# Reading an Antibody's Grip on an EF-Hand Protein

## The two partners

The target is an EF-hand domain-containing protein from Rhodobacterales, and the sequence shown may be one domain of it.

Target sequence: MSYTEADIRIEALKELDASPTGTLTTAELITLLEARLSPTGQDAEILDDRSDTYFSQKVRNLVSHKDQSTSLQTRGLAIYNGDNESWTITDKGRAEVAALT

The binder is an antibody Fv, a heavy and a light variable domain.

Starting design, heavy then light: VH: QVQLQESGPGLVKPSETLSLTCTVSGYSSSSNYTDGWIRQPPGKGLEWIGSIMRHDRTLYNPSLKTRVTISVDTSKNQFSLKLSSVTAADTAVYYCARAEYEYVSDSGRYEFAGAIWGQGTMVTVSS VL: QSALTQPPSASGSPGQSVTISCTGTSSNIGGYNYVSWYQQHPGKAPKLMIYEVSKRPSGVPDRFSGSKSGNTASLTVSGLQAEDEADYYCSSSNGGGLEVFGGGTKLTVL

Predicted structure:
């Protein structure tokens, strides 16, 4: 299954909410999401001159696009910490996940 | 303080489902935790089976994933393990465990606060 | 065949120090700080001695210490006492919350 960046924002927020710390590095998010979502097609293909997939790049795009109006950070749902390359869910983020169920 | 106790049949026939329950008792100050199952064949090492987190989010050992289900019954303060299609290789002591996490204002994050293990229960798979 | 490699045995005399190694890969010990050490006496459940490479839970004496370098974690037990005779297991995560254990080390106090 192929995922949009909007899909990945929602799914990443679910992983953060499930985490007992509420904090996950970008690498941890990629591993958890790949295991749960089992991406296929183009998402499973290896990027040119890299060892990682298109899916993993879409997860890293959450960081590259963290200042956009649709991002987890701008919407106040999670906070990115560049020092350890991690996301931490906020109370608003937990409420957003609760509203999906 | 929290205590964990495993319960369930000590003898299971091959091809059947091993089913265990962990009962959580006592008082906990932690609102965040991860529950899990670990096993140890006689005379052998520890093997993580799987864990269950907030909102019933599960993670399973890939070598067991097709046969394992871990679930929670919050109304009974219990979590459980089901392992299907057992063979003699599944004979082991089975432990339940809880990792607790507490919010640390200085870091602004939940951090690991401790681990609690049950005493373990022996499950033998035999005809 | 454990995902993490430990020596099968170690020994020391009372009062000495012993170090037990635990070798993994860059996908677990090398890349993450989720290394734990467990002590297990015969017939008992494992007890957490070290977490996050070098941290001690409350009640664990400071003669138990942990470290890592590259893909290898180490548990050092100083001032050996008779009650330290036990099996010791390392564990680590491989980045997705999936735990793996070492094969265990039987520590003998001579």
């Amino acid at each position: 299954m192929s995922y949009t960046e909007a899909d990945i924002r929602i799914e990443a927020l679910k992983e953060l909410d499930a985490s007992p710390t509420g904090t996950l590095t970008t690498a941890e998010l990629i591993t958890l999401l790949e295991a749960r979502l089992s991406p296929t097609g183009q998402d499973a293909e290896i990027l040119d001159d890299r060892s990682d997939t298109y899916f993993s790049q879409k997860v890293r795009n959450l960081v590259s696009h963290k200042d956009q109006s649709t991002s987890l950070q701008t919407r106040g749902l999670a906070i990115y910490n560049g020092d350890n390359e991690s996301w931490t869910i906020t109370d608003k983020g937990r409420a957003e996940v609760a509203a999906l169920t | 303080q929290v205590q964990l106790q495993e319960s369930g049949p000590g003898l299971v026939k091959p091809s059947e489902t091993l089913s265990l329950t962990c009962t959580v008792s006592g008082y906990s100050s932690s609102s965040n935790y991860t529950d899990g199952w670990i096993r140890q064949p006689p005379g052998k090492g520890l093997e993580w089976i799987g864990s269950i987190m907030r909102h019933d989010r599960t993670l399973y050992n890939p070598s067991l994933k097709t046969r394992v289900t871990i679930s929670v019954d919050t109304s009974k303060n219990q979590f459980s393990l089901k392992l299907s299609s057992v063979t003699a290789a599944d004979t082991a002591v089975y432990y339940c465990a809880r990792a607790e996490y507490e919010y640390v204002s200085d870091s602004g994050r939940y951090e690991f606060a401790g681990a609690i293990w049950g005493q373990g229960t022996m499950v033998t798979v035999s005809s | 065949q454990s995902a993490l490699t430990q020596p099968p045995s170690a020994s020391g005399s009372p009062g000495q120090s012993v170090t037990i190694s635990c070798t993994g890969t860059s996908s677990n010990i090398g890349g993450y700080n989720y290394v734990s050490w467990y002590q297990q006496h015969p017939g008992k459940a494992p007890k957490l001695m070290i977490y996050e490479v070098s941290k001690r839970p409350s009640g664990v004496p400071d003669r138990f210490s942990g470290s890592k370098s590259g893909n290898t974690a180490s548990l050092t037990v100083s001032g050996l006492q008779a009650e330290d005779e036990a099996d010791y297991y390392c564990s680590s995560s491989n980045g997705g919350g999936l735990e793996v254990f070492g094969g265990g080390t039987k520590l003998t106090v001579l």

Residues are numbered sequentially along each chain. Every structure and every verdict below is computed from a model of the interface, not measured, so whether any of these designs really binds is unknown.

## The site

The modelled site joins several pieces of the target. One helix ends at E15, D17 and A18 and runs into a loop with P20 and T21. Strand residues T23 to T25 follow, then a helix with A27, E28, T31 and L32. D91 and R94 lie on another helix.

In the starting design, heavy R54 and R57 form salt bridges with the target's D17 and E15. Heavy H55 also hydrogen-bonds to D17, and heavy N32 to the backbone of P20. Heavy Y101 and Y110 cover the loop at T21, while light Y34 meets E28.

## CDR-H1 and CDR-H2 over the first helix

Would heavy R57F + heavy Y101F + light Y34V hurt how this binder sticks to the target? Yes, it's predicted to hurt, and by a large margin. Before the change, R57 in CDR-H2 pairs with the target's E15 and rests on A18, Y101 in CDR-H3 covers P20 and T21, and light Y34 in CDR-L1 hydrogen-bonds to E28. The model can't place the new design reliably, so its replacement contacts are unknown. One likely factor is charge: phenylalanine can't pair with E15. The starting design remains the incumbent.

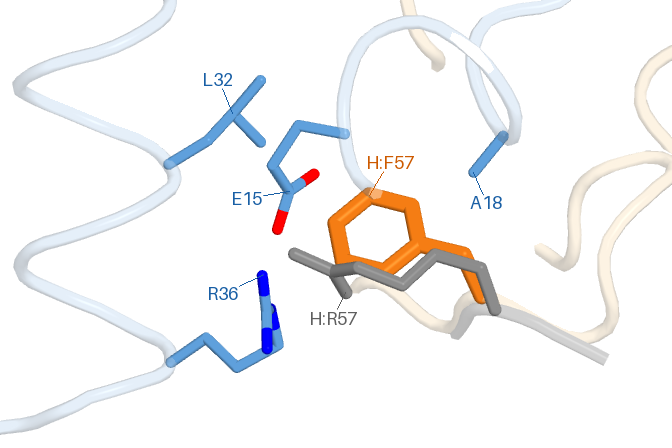
Heavy R57F, with the old side chain in gray, the new one in orange and the target's E15, A18, L32 and R36 in blue. The close-ups each come from a single predicted structure, whose polar contacts are dashed; the description keeps to bonds found in a majority of the models.

Would the binder bind better or worse after heavy M53Y alone? Worse, according to the prediction. M53, in CDR-H2, only grazes the target's A18 and P20, whereas Y53 rests firmly against P20, and light Y32 gains contact with E28 and T31. Yet R54 loses its hydrogen bond to the backbone of D17, and H55 loses its own to D17. Those lost polar contacts may cost more than the new ring brings. The incumbent keeps M53.

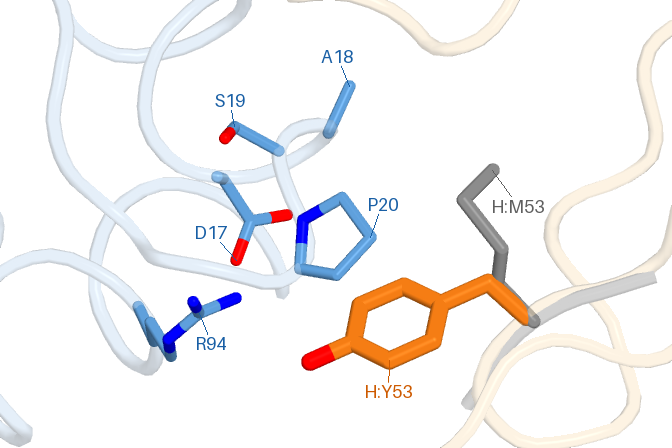
Heavy M53Y beside the target's D17, A18, S19, P20 and R94.

Would heavy T34L leave the binder binding the target any differently from the incumbent? Yes, more weakly, the model predicts. T34 sits in CDR-H1 and has only a light touch on P20. L34 presses against that proline, heavy M53 settles on A18, and light Y32 reaches E28. Every listed change is a gain, so the contacts don't explain the result. T34 stays.

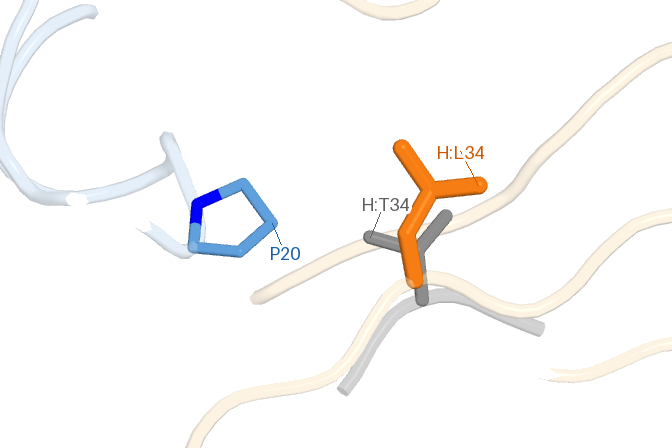
Heavy T34L beside the target's P20.

Would you expect heavy M53Y + heavy Y103K + heavy R109E to help this binder engage the target? Yes, it's predicted to help. Y53 now covers both A18 and P20. In CDR-H3, Y103 had no steady contact, but K103 forms a salt bridge with the target's D91; R109 made only loose contacts, but E109 rests on T88. The pose shifts, and the hydrogen bonds from R54 and H55 to D17 disappear, as does R57's salt bridge with E15. Since M53Y alone looked worse, the gain probably depends on its companions, perhaps through K103's opposite charge to D91. All three mutations join the incumbent.

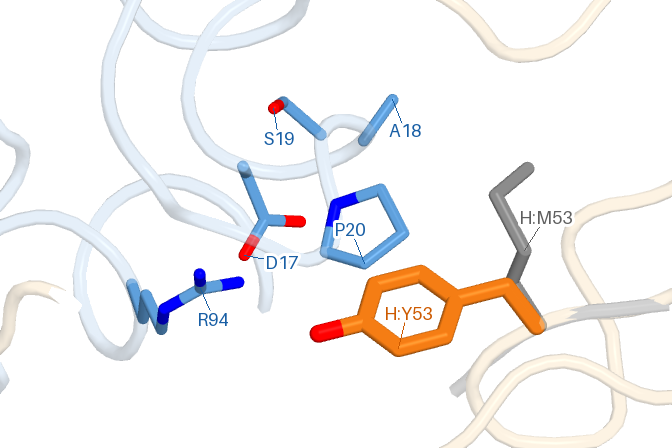
Heavy M53Y, as modelled in the combined design, beside the target's D17, A18, S19, P20 and R94.

## The light chain beside the second helix

What's the effect of light N28D + light P57A + light G97Q on binding to the target? Positive, by prediction. Positions 28 in CDR-L1 and 57 in CDR-L2 have no steady target contact before or after. Position 97, in CDR-L3, goes from none to packing against the target's L32. Heavy R57 also regains its salt bridge with E15, though light Y32 leaves T31. Glutamine's longer side chain plausibly helps, but the three mutations aren't separated. All are carried forward.

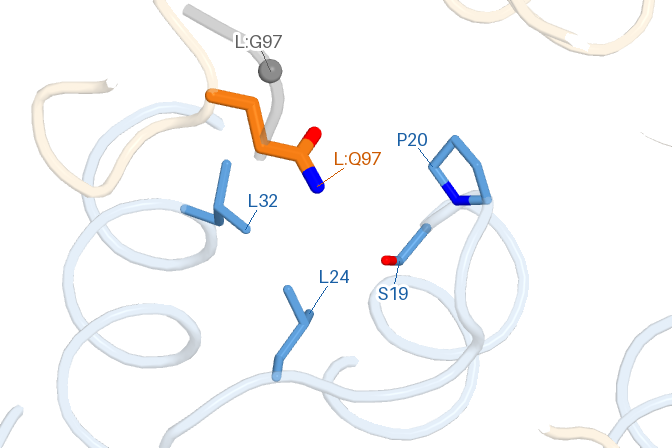
Light G97Q beside the target's S19, P20, L24 and L32.

## CDR-H3 and its neighbours at the P20–T21 loop

How would heavy N32W + heavy Y53Q + heavy E109T change the binder's engagement with the target? It's predicted to weaken it. N32's side chain hydrogen-bonds to the backbone of P20; W32 instead spreads over A18, S19, P20 and R94. Q53 merely grazes A18, where Y53 had covered A18 and P20. E109 had bonded to T23 and rested on T88, while T109 turns to T21. The pose shifts too, moving heavy Y110 from T21 to P20 and R94. Tryptophan's extra surface apparently doesn't repay what the others lose. The incumbent is unchanged.

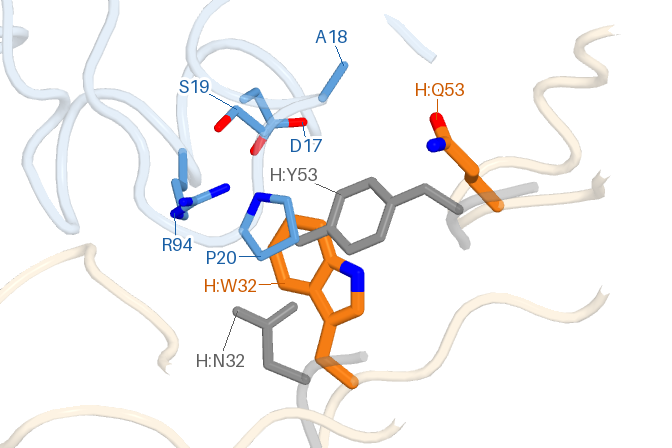
Heavy N32W and heavy Y53Q beside the target's D17, A18, S19, P20 and R94.

Would heavy N32V + heavy G108Y + heavy Y110Q hurt how this binder sticks to the target? Yes, badly, the prediction says. N32 bonds to P20's backbone, G108 uses its own backbone to hydrogen-bond R94, and Y110 combines a backbone-to-backbone bond at T21 with packing of its ring. No trustworthy placement emerges for the new design. Valine can't make N32's side-chain hydrogen bond, which may contribute, but the three changes can't be told apart. None is kept.

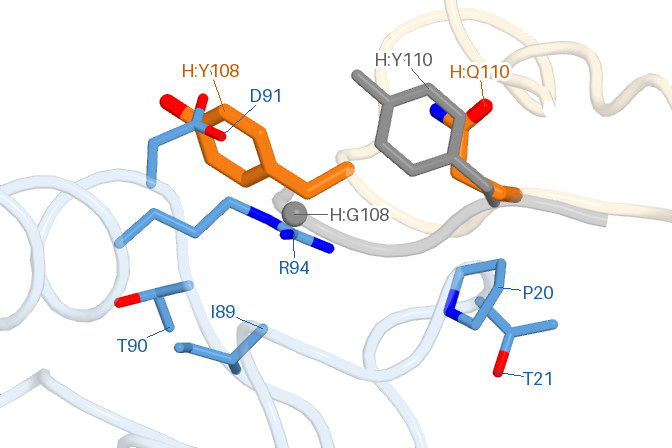
Heavy G108Y and heavy Y110Q beside the target's P20, T21, I89, T90, D91 and R94.

Would the binder bind better or worse after heavy Y101L + heavy Y110I + light G95S? Much worse, it's predicted. Y101 and Y110 both lay rings against T21, with Y101 also on P20; light G95 in CDR-L3 only brushes E28, T31 and L32. Again the model settles on no dependable pose. Leucine and isoleucine are greasy but not aromatic, and losing two rings at one loop is a plausible cause. The incumbent retains both tyrosines and G95.

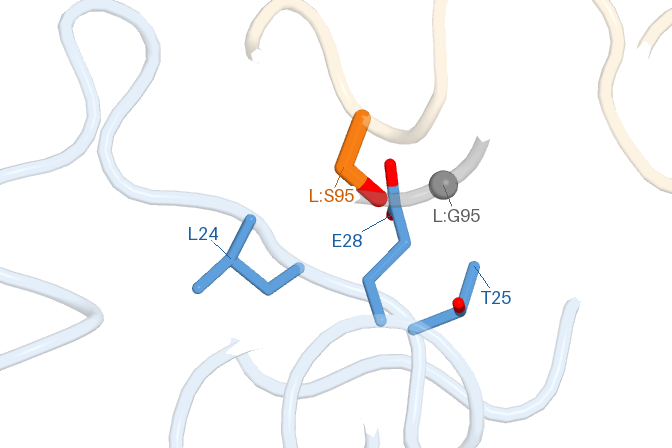
Light G95S beside the target's L24, T25 and E28.

Would heavy R57I + heavy E109H + heavy Y110T leave the binder binding the target any differently from the incumbent? Yes, far more weakly, by prediction. The binder adopts a different pose. I57 gives up the salt bridge with E15 and lands on E28, T31 and L32; H109 leaves T23 and T88 for R94; T110 leaves T21 for A18 and the backbone of D17. The new contacts don't seem to replace the old set, with R57's lost charge pairing one likely cost. The incumbent stands.

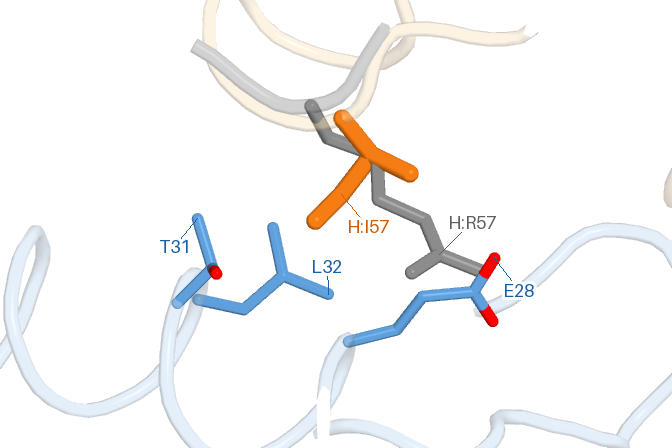
Heavy R57I beside the target's E28, T31 and L32.

## The E28 side and the arginine at D17

Would you expect heavy R54Q + heavy D106E + light Y32Q to help this binder engage the target? No, it's predicted to hinder engagement severely. R54 holds D17 by a salt bridge and a hydrogen bond to its backbone; Q54 has no steady contact. D106, in CDR-H3, grazes D91, and E106 does the same. Light Y32 covers A27 and E28, but Q32 scarcely reaches E28, and light Y34 loses its bond there. Uncharged glutamine can't replace R54's salt bridge, a probable part of the loss. All three original residues stay.

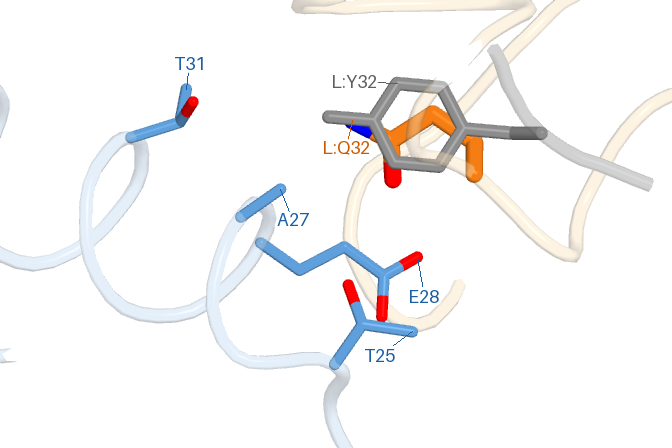
Light Y32Q beside the target's T25, A27, E28 and T31.

What's the effect of heavy T34S + light S93I + light G95E on binding to the target? Positive, as modelled. S34 keeps T34's light touch on P20, and position 93 in CDR-L3 has no steady contact either way. G95 had brushed the helix; E95 packs on E28 and hydrogen-bonds to T31. Light Q97 adds L24 and a bond to E28, and light Y32 bonds to T25, while Y34 lets go of E28. The polar bond to T31 may help offset the like charges of E95 and E28. The incumbent takes on all three mutations.

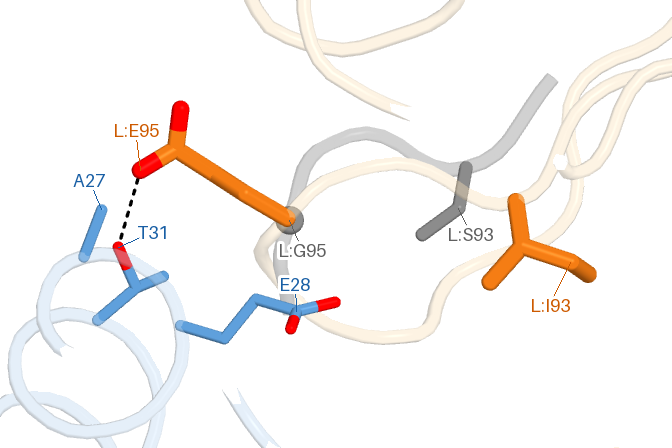
Light G95E and light S93I beside the target's A27, E28 and T31.

## Both chains, from E15 to D91

How would heavy S34D + heavy Y53H + heavy R57I change the binder's engagement with the target? It weakens it, the model predicts. D34 still only grazes A18 and P20. H53 keeps a faint contact with A18, where Y53 had covered A18, S19 and P20. I57 stays on A18 but can't pair with E15, a likely cost. Heavy Y101 also leaves T21, although Y110 gains R94. The incumbent holds.

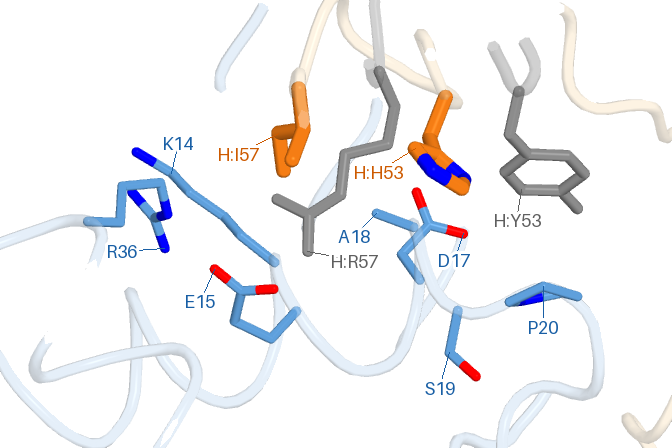
Heavy R57I and heavy Y53H beside the target's K14, E15, D17, A18, S19, P20 and R36.

Would heavy G108E + heavy E109N + light Q97Y hurt how this binder sticks to the target? Yes, predictably so in the model. E108 gains T90 and a bond to D91's backbone, but brings its negative charge close to D91's own, a plausible penalty. N109 still bonds to T23 and adds T88. Y97 packs on E28 and L32 but loses L24 and the bond to E28. Elsewhere, R54 regains a bond to D17's backbone, while light E95 loses T31. The incumbent keeps G108, E109 and Q97.

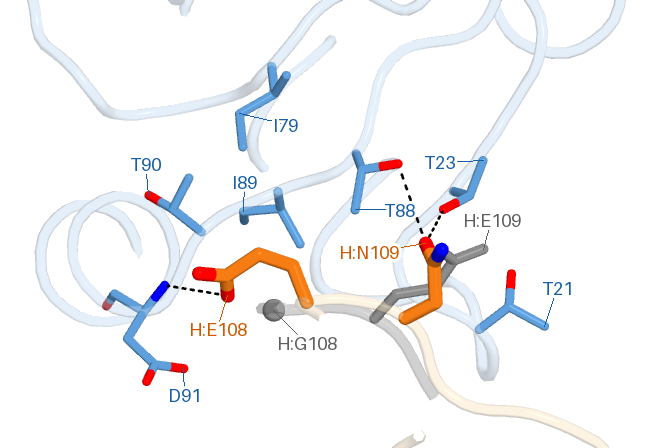
Heavy G108E and heavy E109N beside the target's T21, T23, I79, T88, I89, T90 and D91.

Would the binder bind better or worse after heavy Y53S + light Y34L + light G96L? Far worse, by prediction. S53 only grazes A18, giving up the ring's cover over A18, S19 and P20. Light Y34 was already a marginal contact with E28, and L34 has none. L96, in CDR-L3, gains T31, but E95 loses its bond there and heavy Y101 leaves T21. Serine's small size probably accounts for some of the loss. Nothing is carried forward.

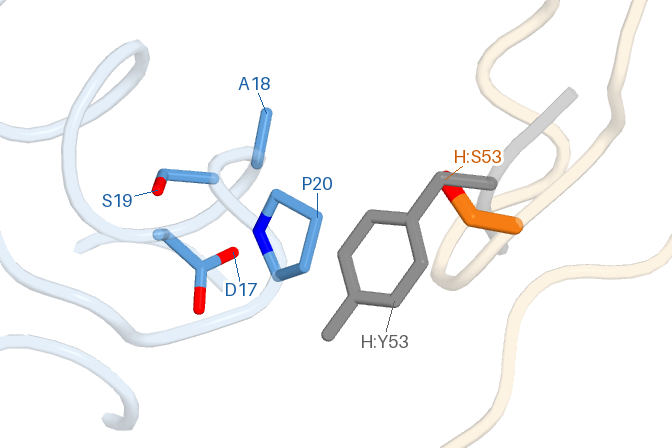
Heavy Y53S beside the target's D17, A18, S19 and P20.

Would light E95D leave the binder binding the target any differently from the incumbent? Yes, more weakly, it's predicted. This mutation stands alone, so the comparison is clean. E95 packs on E28 and hydrogen-bonds to T31; D95 only packs on T31. The charge is the same, so aspartate's shorter side chain is the likely reason. E95 stays.

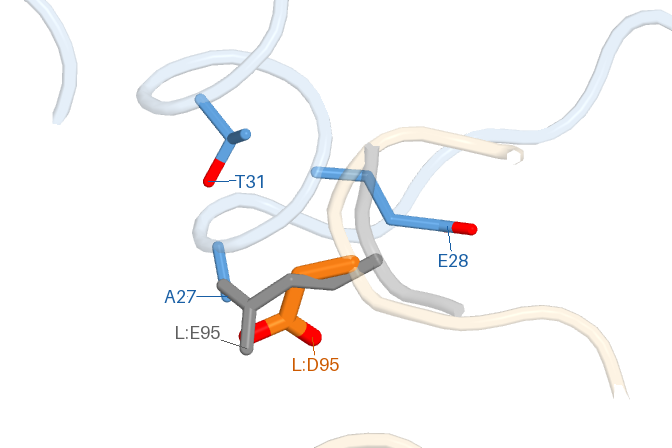
Light E95D beside the target's A27, E28 and T31.

Would you expect heavy D56G to help this binder engage the target? Yes, the prediction is that it should. Position 56, in CDR-H2, has no steady target contact before or after. Around it, R54 packs on D17, L59 on L32 and Y110 on R94, while light Y32 loses its bond to T25. The contacts explain this only indirectly; removing a negative charge from a loop that faces E15 and D17 may help. G56 enters the incumbent.

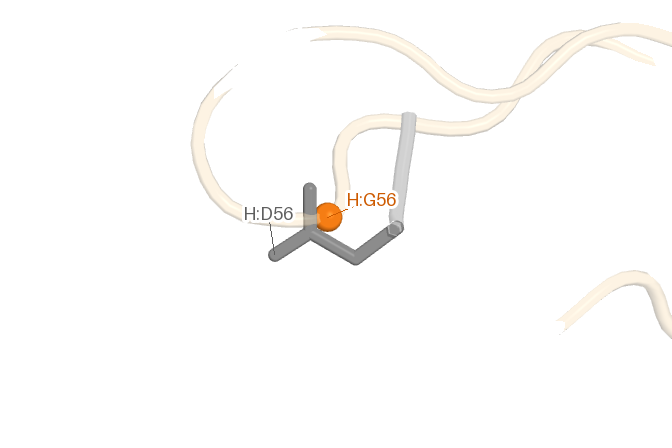
Heavy D56G, with no target residue close enough to be drawn.

This last incumbent is the best design overall, predicted to bind far more strongly than the start.

Final design, heavy then light: VH: QVQLQESGPGLVKPSETLSLTCTVSGYSSSSNYSDGWIRQPPGKGLEWIGSIYRHGRTLYNPSLKTRVTISVDTSKNQFSLKLSSVTAADTAVYYCARAEYEKVSDSGEYEFAGAIWGQGTMVTVSS VL: QSALTQPPSASGSPGQSVTISCTGTSSDIGGYNYVSWYQQHPGKAPKLMIYEVSKRASGVPDRFSGSKSGNTASLTVSGLQAEDEADYYCSSINEGQLEVFGGGTKLTVL

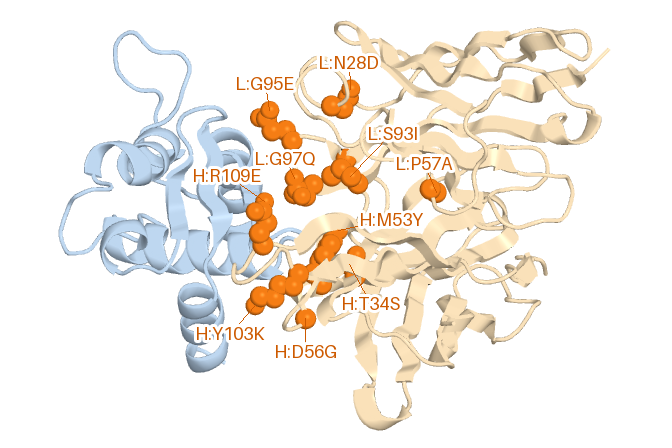
The whole final complex, target pale blue and binder pale orange, with side chains that differ from the start as orange spheres.

## What this target wants from a binder

The predictions favor positive charge over the acidic first helix: heavy R54 for D17 and R57 for E15. Every replacement tried there lost ground, though always alongside other mutations. K103 offers the same kind of match to D91.

The P20–T21 loop appears to suit aromatic rings at heavy Y101 and Y110, and a polar N32. Y53 covers A18 and P20, but its benefit depends on context, since M53Y alone looked worse. Glycine at 108 and glutamate at 109 also look worth keeping, with the same doubt about combined changes.

On the light chain, the predictions favor Y32 near E28, a long polar Q97 reaching L24, L32 and E28, and glutamate at 95. Only the last is isolated, and only against aspartate.

What to avoid, on this evidence, is swapping the arginines for uncharged residues, adding an acid near D91, or placing leucine at heavy 34. Contact counts alone can mislead: T34L gained contacts and looked worse, while D56G improved the prediction without touching the target.